# A nanobody against an mRNA interferase from Moorena

Target, the Moorena mRNA interferase: MVAIPKQFEVYLVCLDPTIGFEIKKTRPCVIISPNEMNKYIKTVIIAPMTTAKRNYPTRVNLTFKGKEAQVVLDQIRTIDKSRLINKLGKLPEEIGNQVVDTLVEMFSRD

Starting nanobody binder, numbered sequentially along its chain: DVQLQESGGGLVQAGGSLRLSCAASGSTFPPLSMGWWRQAPGKEREFVARIRRRGRTELADSVKGRFTISIDSAENTLALQMNRLKPEDTAVYYCFAFAGNYYWGQGTQVTVSS

Computed backbone of the complex, before any changes:
Amino acid sequence: MVAIPKQFEVYLVCLDPTIGFEIKKTRPCVIISPNEMNKYIKTVIIAPMTTAKRNYPTRVNLTFKGKEAQVVLDQIRTIDKSRLINKLGKLPEEIGNQVVDTLVEMFSRD
Amino acid sequence: DVQLQESGGGLVQAGGSLRLSCAASGSTFPPLSMGWWRQAPGKEREFVARIRRRGRTELADSVKGRFTISIDSAENTLALQMNRLKPEDTAVYYCFAFAGNYYWGQGTQVTVSS
Repeated sequence: MVAIPKQFEVYLVCLDPTIGFEIKKTRPCVIISPNEMNKYIKTVIIAPMTTAKRNYPTRVNLTFKGKEAQVVLDQIRTIDKSRLINKLGKLPEEIGNQVVDTLVEMFSRD
Repeated sequence: DVQLQESGGGLVQAGGSLRLSCAASGSTFPPLSMGWWRQAPGKEREFVARIRRRGRTELADSVKGRFTISIDSAENTLALQMNRLKPEDTAVYYCFAFAGNYYWGQGTQVTVSS
């Protein structure tokens, strides 16, 4: 039984089915939706994590469980909570702040 | 990863001007934003100015009307023009770039004498 997911928690998530260049497979994903949504809505918004480096400004670098990884903010998705398999941990506060800063900048008007 | 190198700091009399520069390298995409923070002796680091990739600028209230931030995309160089300097502007000035993560320069000393 999965507890209510909280912002910046990392879950193992089954992302398939996918098409084309969408990030796929079962992998760690960060919950980016706010706790208010996560409490009441049957879906969450996530960003996948990858060890494959791309030098994009919309990717946040971190070390998670001893491995270098990126949070992939160019491929955020809404998923049903049933896709959450198990909790793997939580982002450090500084990394969570950088994730939010990146999202705000991505969607900022001129 | 982005590497930053600052220049242009120094000693200047109150009322004078300085121009700080920050050269960025190590990235194939422009950062989402670049800017400056400063830290005076015994104080916390404070925001000075930021320029976003689309040109929008933001300045701290304490420097509005006196400081101007700009970027030369051809040379990938950030500049901070500081006019009408006051002793209160004395600080180490740190360049930053934001590209998913924050990257920081080593800092350059600005000293404004009476």

All structures and binding outcomes here are computed predictions, not measurements.

## CDR1 and CDR3

Binder L32 rests against target P57, T102 and E105, while binder S33 makes no lasting contact. Are the replacements L32F and S33A bad news for binding?

Prediction: No, they are good news, and this mutant becomes the running best. F32 keeps those contacts and adds target M106, while A33 stays unengaged. Binder D1 and T28 also gain polar contacts. The ring may fill the patch better, though neither replacement is tested alone.

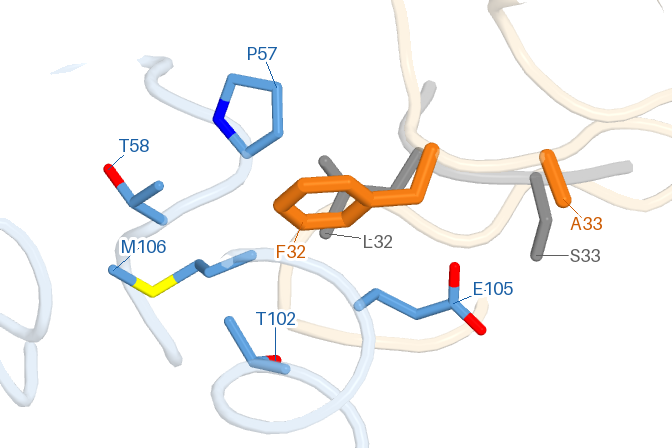
L32F and S33A by target P57, T102, E105 and M106, with old side chains gray, new ones orange and target residues blue. Only one of the repeated predictions is pictured each time, with dashes for its possible hydrogen bonds; some don't hold up in repeat predictions, and the text doesn't count them.

Binder N101 lies against target V60 and N61, hydrogen bonding to N61 and Q98. Is N101S likely to strengthen binding?

Prediction: No, it probably weakens it, so N101 stays. Serine keeps only the bond to the target's N61 backbone and seems too short for the rest. Elsewhere, binder R53 gains a hydrogen bond and Y102 loses one.

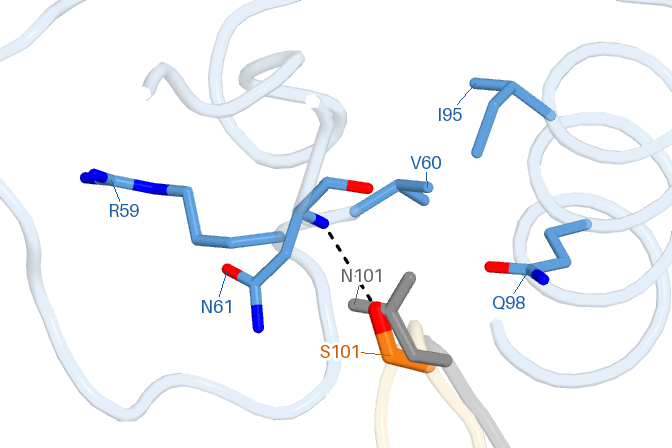
N101S beside target V60, N61 and Q98.

Binder G100 hydrogen bonds through its backbone to target P57 and T102. Which direction does affinity move with G100F?

Prediction: Sharply downward, so G100 stays. The mutant has no reliable placement on the target. Such a close backbone approach probably leaves no room for a ring.

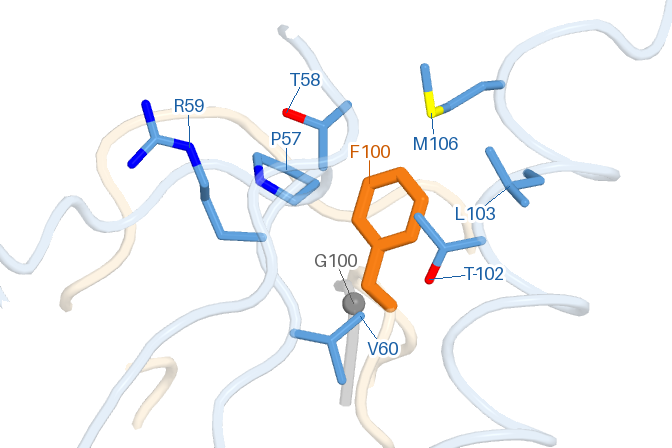
G100F overlaid on the earlier design's pose, near target P57, V60 and T102.

Binder G55, in CDR2, grazes target D110, while binder N101 engages target V60, N61 and Q98. Is a mutant with G55E and N101D likely to gain or lose affinity?

Prediction: It is likely to lose a great deal, and is dropped. No convincing complex forms. Added negative charge may be repelled by target D101, E105 and D110, but either replacement could be responsible.

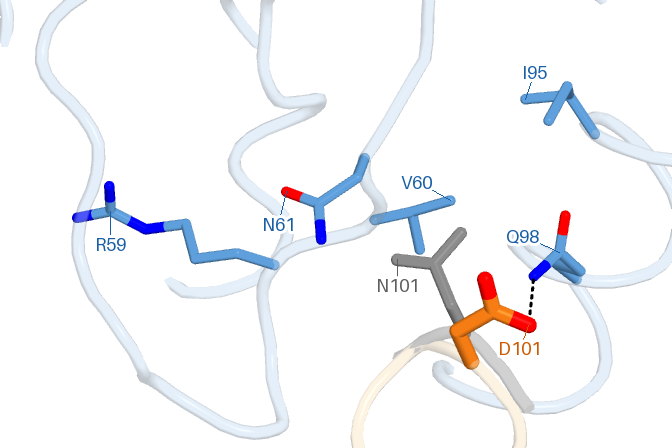
N101D beside target V60, N61 and Q98.

Binder F98 lies along target helix residues D101, T102 and E105. Is F98Y expected to increase affinity?

Prediction: No, a large decrease is expected, and the running best stands. The binding geometry becomes uncertain. Tyrosine adds only a hydroxyl, which suggests that this spot tolerates little extra length or polarity.

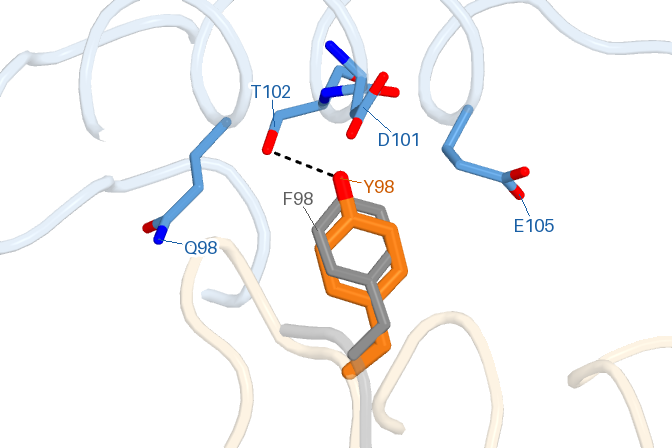
F98Y against target D101, T102 and E105.

## Around the target's N55–T58 loop

Binder F29 touches target Y56, P57 and T58. How does F29N compare with the running best in affinity?

Prediction: It matches closely and is not adopted. N29 still touches target P57 and bonds to the N55 backbone, while binder T28 loses its hold on this loop. The gains and losses may cancel.

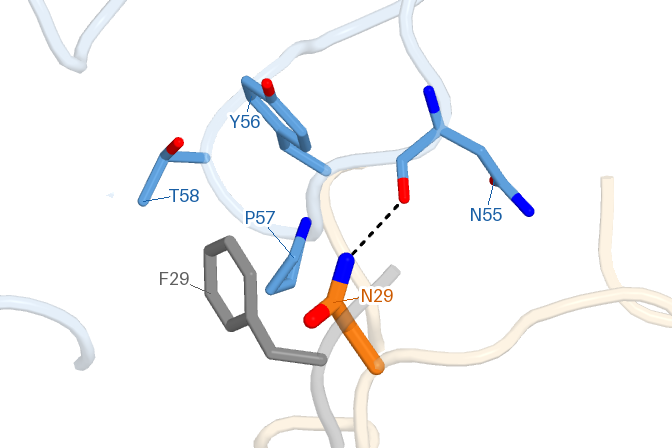
F29N by target N55, Y56, P57 and T58.

Binder A99 touches only target P57. Is A99Y bad news for binding?

Prediction: No, it is good news, and Y99 joins the running best. Tyrosine spreads across target N55, Y56 and P57 and hydrogen bonds to both the backbone and side chain of N55. Binder T28 shifts from that backbone to the side chain. A ring with a polar tip probably suits a loop offering both packing surface and bonding partners.

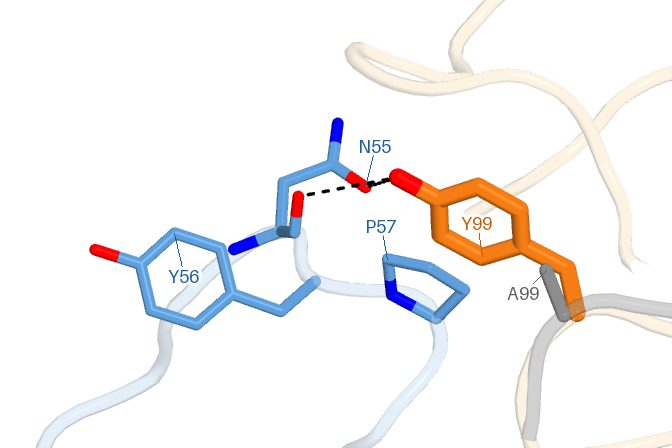
A99Y by target N55, Y56 and P57.

The backbone of binder G26 bonds to target N55, and binder P30 brushes target P57. Are G26P and P30D together likely to strengthen binding?

Prediction: No, they probably weaken it, and neither is kept. Neither new residue holds a contact, binder T28 loses target N55, and binder F29 loses target Y56. Moving a rigid proline may reshape CDR1.

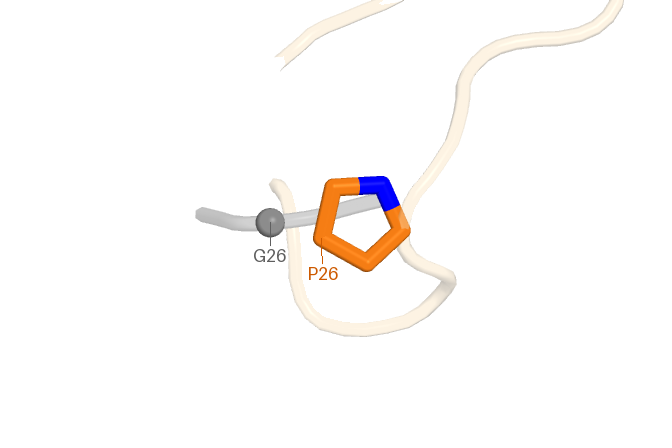
G26P, with no target residue near enough to draw.

## The target's helix and the patch beside P57

Binder F98 still rests on target D101, T102 and E105. Which direction does affinity move with F98L?

Prediction: Upward, and L98 enters the running best. Leucine touches target D101 and E105, while binder F32, R52 and Y102 gain packing on target T58, E105 and D101, respectively. A smaller nonpolar side chain may let its neighbors settle closer.

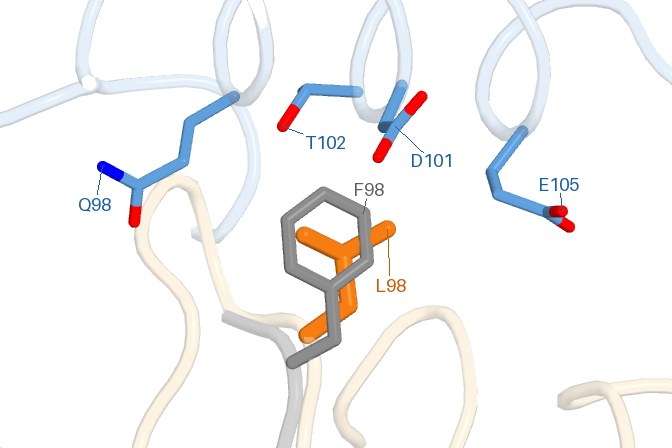
F98L against target D101, T102 and E105.

Binder F32 spans target P57, T58, T102, E105 and M106, and binder N101 holds target V60 and N61. Is a mutant with F32L and N101S likely to gain or lose affinity?

Prediction: It is likely to lose heavily, and is set aside. L32 misses target T58 and M106. S101 bonds to target Q98 and the N61 backbone but loses its packing. Both shortened side chains plausibly contribute.

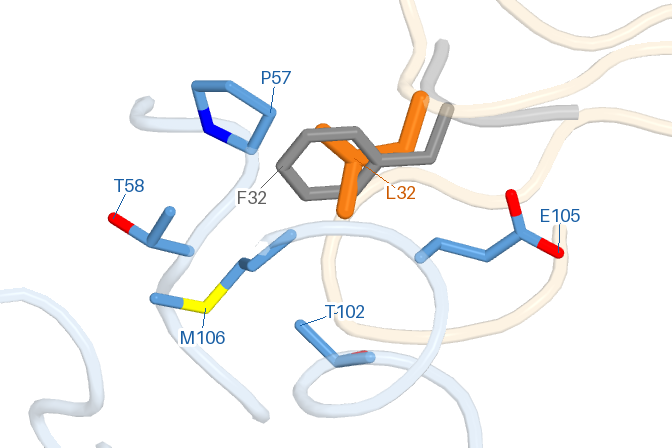
F32L among target P57, T58, T102, E105 and M106.

Binder F32 sits between target P57 and M106, also touching acidic E105. Is F32K expected to increase affinity?

Prediction: No, a steep decrease is expected, so F32 stays. No dependable pose emerges. Burying a charge in this largely nonpolar patch probably costs more than pairing with target E105 could repay.

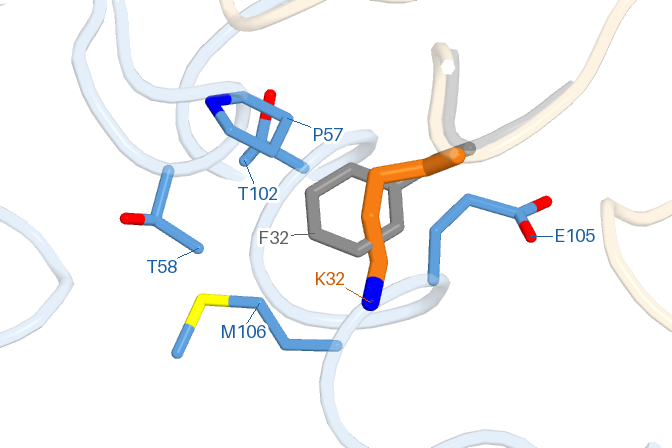
F32K among target P57, E105 and M106.

Binder L98 leans on target D101 and E105. How does L98G compare with the running best in affinity?

Prediction: It falls far short, so L98 stays. Glycine makes no lasting contact, and binder Y103 loses its bond to target N61. The position seems to need moderate bulk, and glycine may also loosen CDR3.

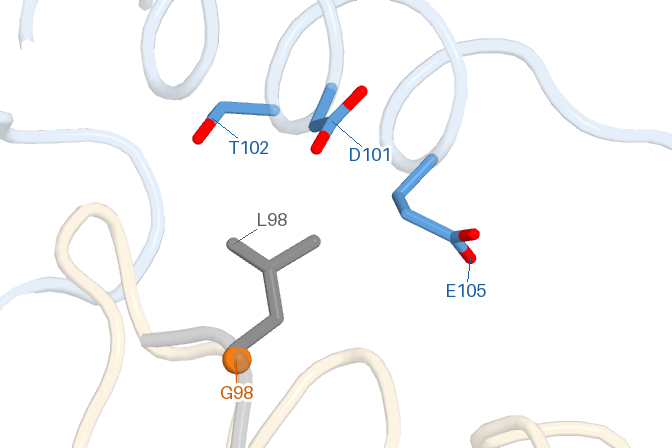
L98G opposite target D101, T102 and E105.

Binder F32 bridges the target's loop and helix, while binder N101 meets target V60 and N61. Are F32S and N101Y together bad news for binding?

Prediction: Yes, very bad news, and both are discarded. The binder cannot be placed with confidence. Serine may leave a gap and tyrosine may crowd the target's strand, but their effects cannot be separated.

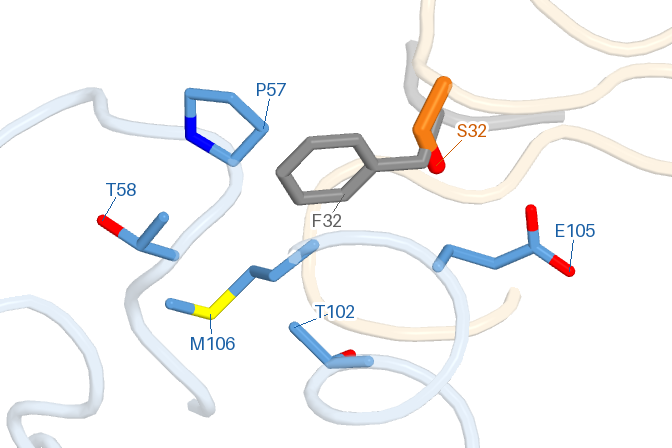
F32S overlaid on the earlier design's pose, near target P57, T102 and M106.

## The target's tail, loop and strand

Binder R56, in CDR2, only skims target D110. Is R56S likely to strengthen binding?

Prediction: No, it is probably neutral, and is not adopted. Serine packs against target D110 and hydrogen bonds to it, but a bond to a potentially mobile chain end may be worth little.

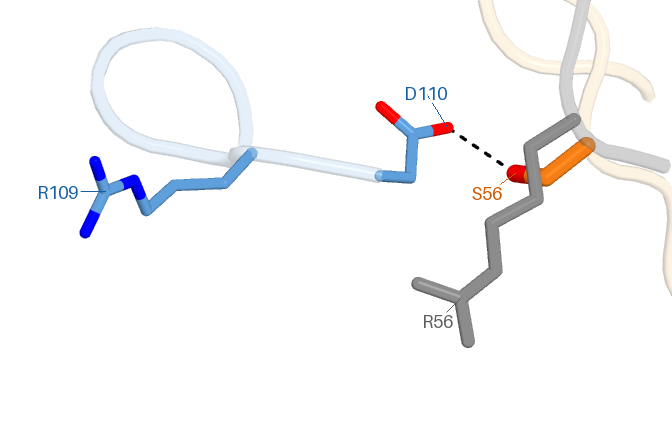
R56S near target R109 and D110.

Binder S27 lightly touches target N55. Which direction does affinity move with S27I?

Prediction: It stays about where it is, and S27 remains. Isoleucine is equally peripheral, and binder T28 merely trades one bond to target N55 for another.

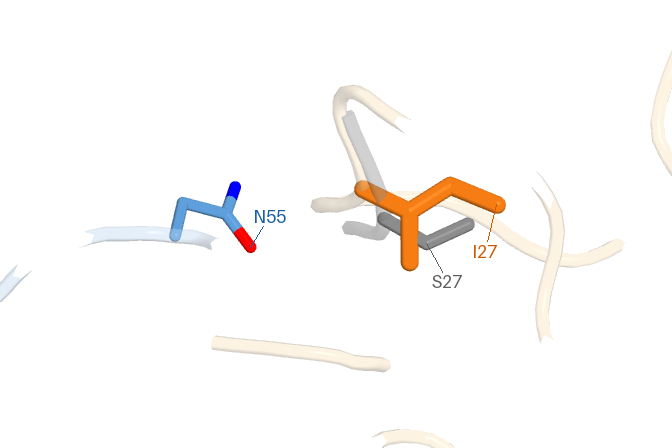
S27I near target N55.

Binder Y99 covers target N55, Y56 and P57, and binder N101 contacts target V60 and N61. Is a mutant with Y99S and N101S likely to gain or lose affinity?

Prediction: A large loss is likely, and the running best stands. There is no trustworthy pose to inspect. Shrinking both side chains probably loosens CDR3 from loop and strand at once.

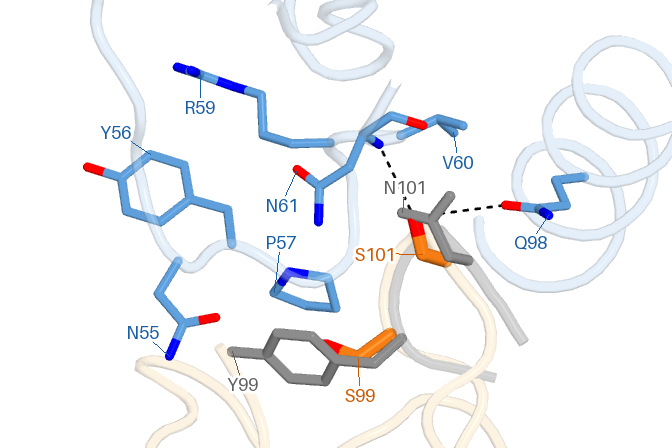
Y99S and N101S by target N55, Y56, P57, V60 and N61.

Binder R54 rests against target D110. Is R54G expected to increase affinity?

Prediction: Yes, an increase is expected, and G54 joins the running best. Glycine holds no contact itself, but binder R53 gains hydrogen bonds to the backbones of target E105, M106 and S108. Less bulk or more flexibility may let that arginine reach the carbonyls at the helix end.

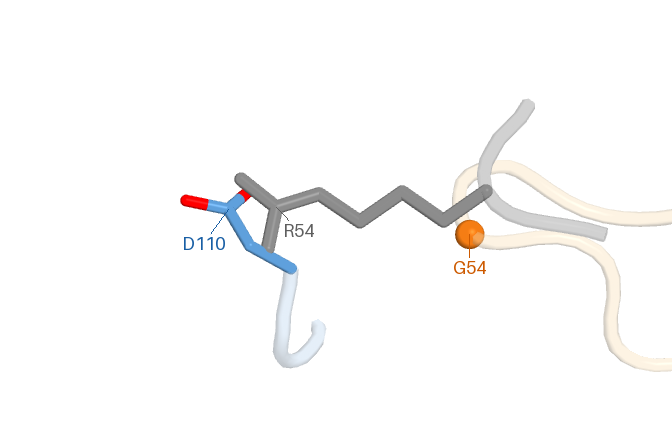
R54G near target D110.

Binder P30 makes glancing contact with target P57. How does P30Q compare with the running best in affinity?

Prediction: It matches closely, and P30 stays. Glutamine also just brushes target P57, suggesting that this side chain contributes little.

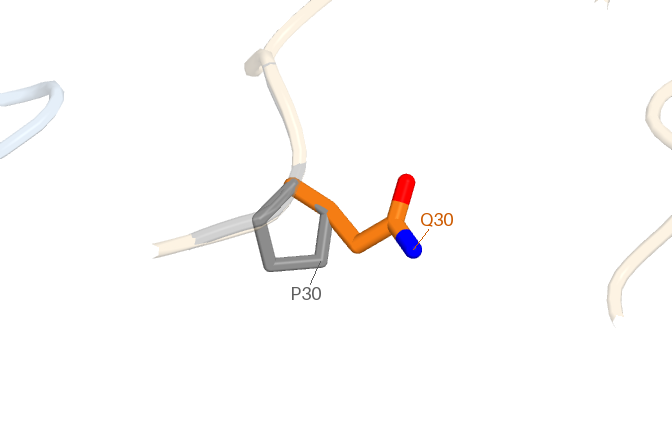
P30Q, with no target residue near enough to draw.

Binder R56 now grazes target S108 and R109. Is R56Y bad news for binding?

Prediction: No, it is neither good nor bad, and is not kept. Tyrosine only skims target R109 and D110, so this position probably lies at the rim of the interface.

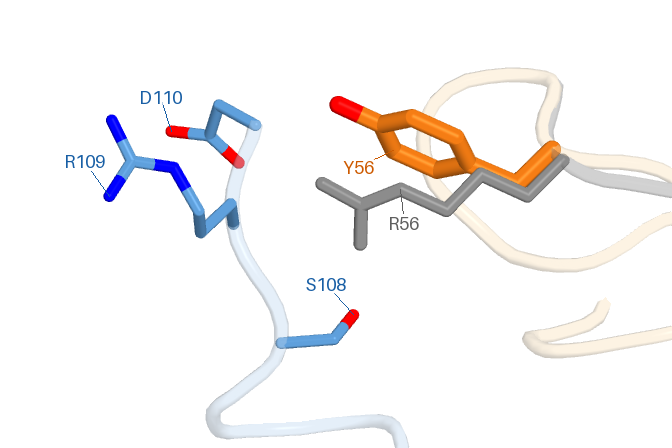
R56Y near target S108, R109 and D110.

## The whole interface

The overall best design carries L32F, S33A, R54G, F98L and A99Y. Its interface is modelled with confidence, and it is predicted to bind far better than the starting nanobody.

Final sequence: DVQLQESGGGLVQAGGSLRLSCAASGSTFPPFAMGWWRQAPGKEREFVARIRRGGRTELADSVKGRFTISIDSAENTLALQMNRLKPEDTAVYYCFALYGNYYWGQGTQVTVSS

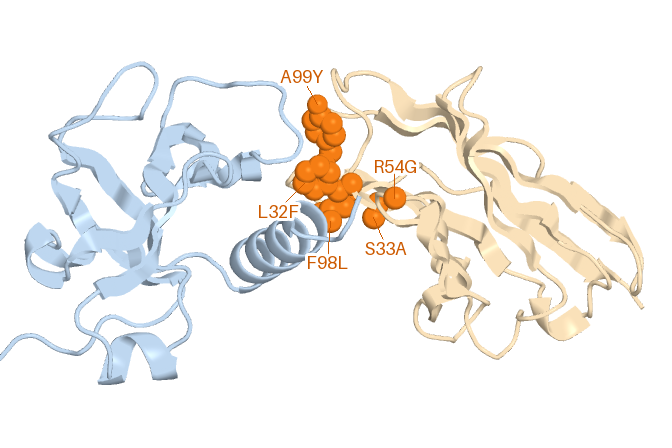
The final complex, with the target pale blue, the binder pale orange and side chains that differ from the start as orange spheres.

The predictions favor a binder that grips the target's loop and helix together. That means an aromatic ring at binder position 32, between target P57 and M106, a medium nonpolar side chain at 98 against the helix, and a hydrogen-bonding ring at 99 over target N55 to P57. They also favor binder G100 for close backbone contact, N101 for target N61, and a small residue at binder position 54. Binder R52, R53 and Y102 supply polar contacts along the helix and tail, though none is ever replaced.

Binder positions 27, 29, 30 and 56 tolerate the single replacements tried. The predictions argue against lysine at 32, tyrosine or glycine at 98, bulk at 100 and serine at 101. On the less direct evidence of paired replacements, they also disfavor shrinking 32 or 99, tyrosine at 101, acidic residues at 55 and 101, and G26P with P30D.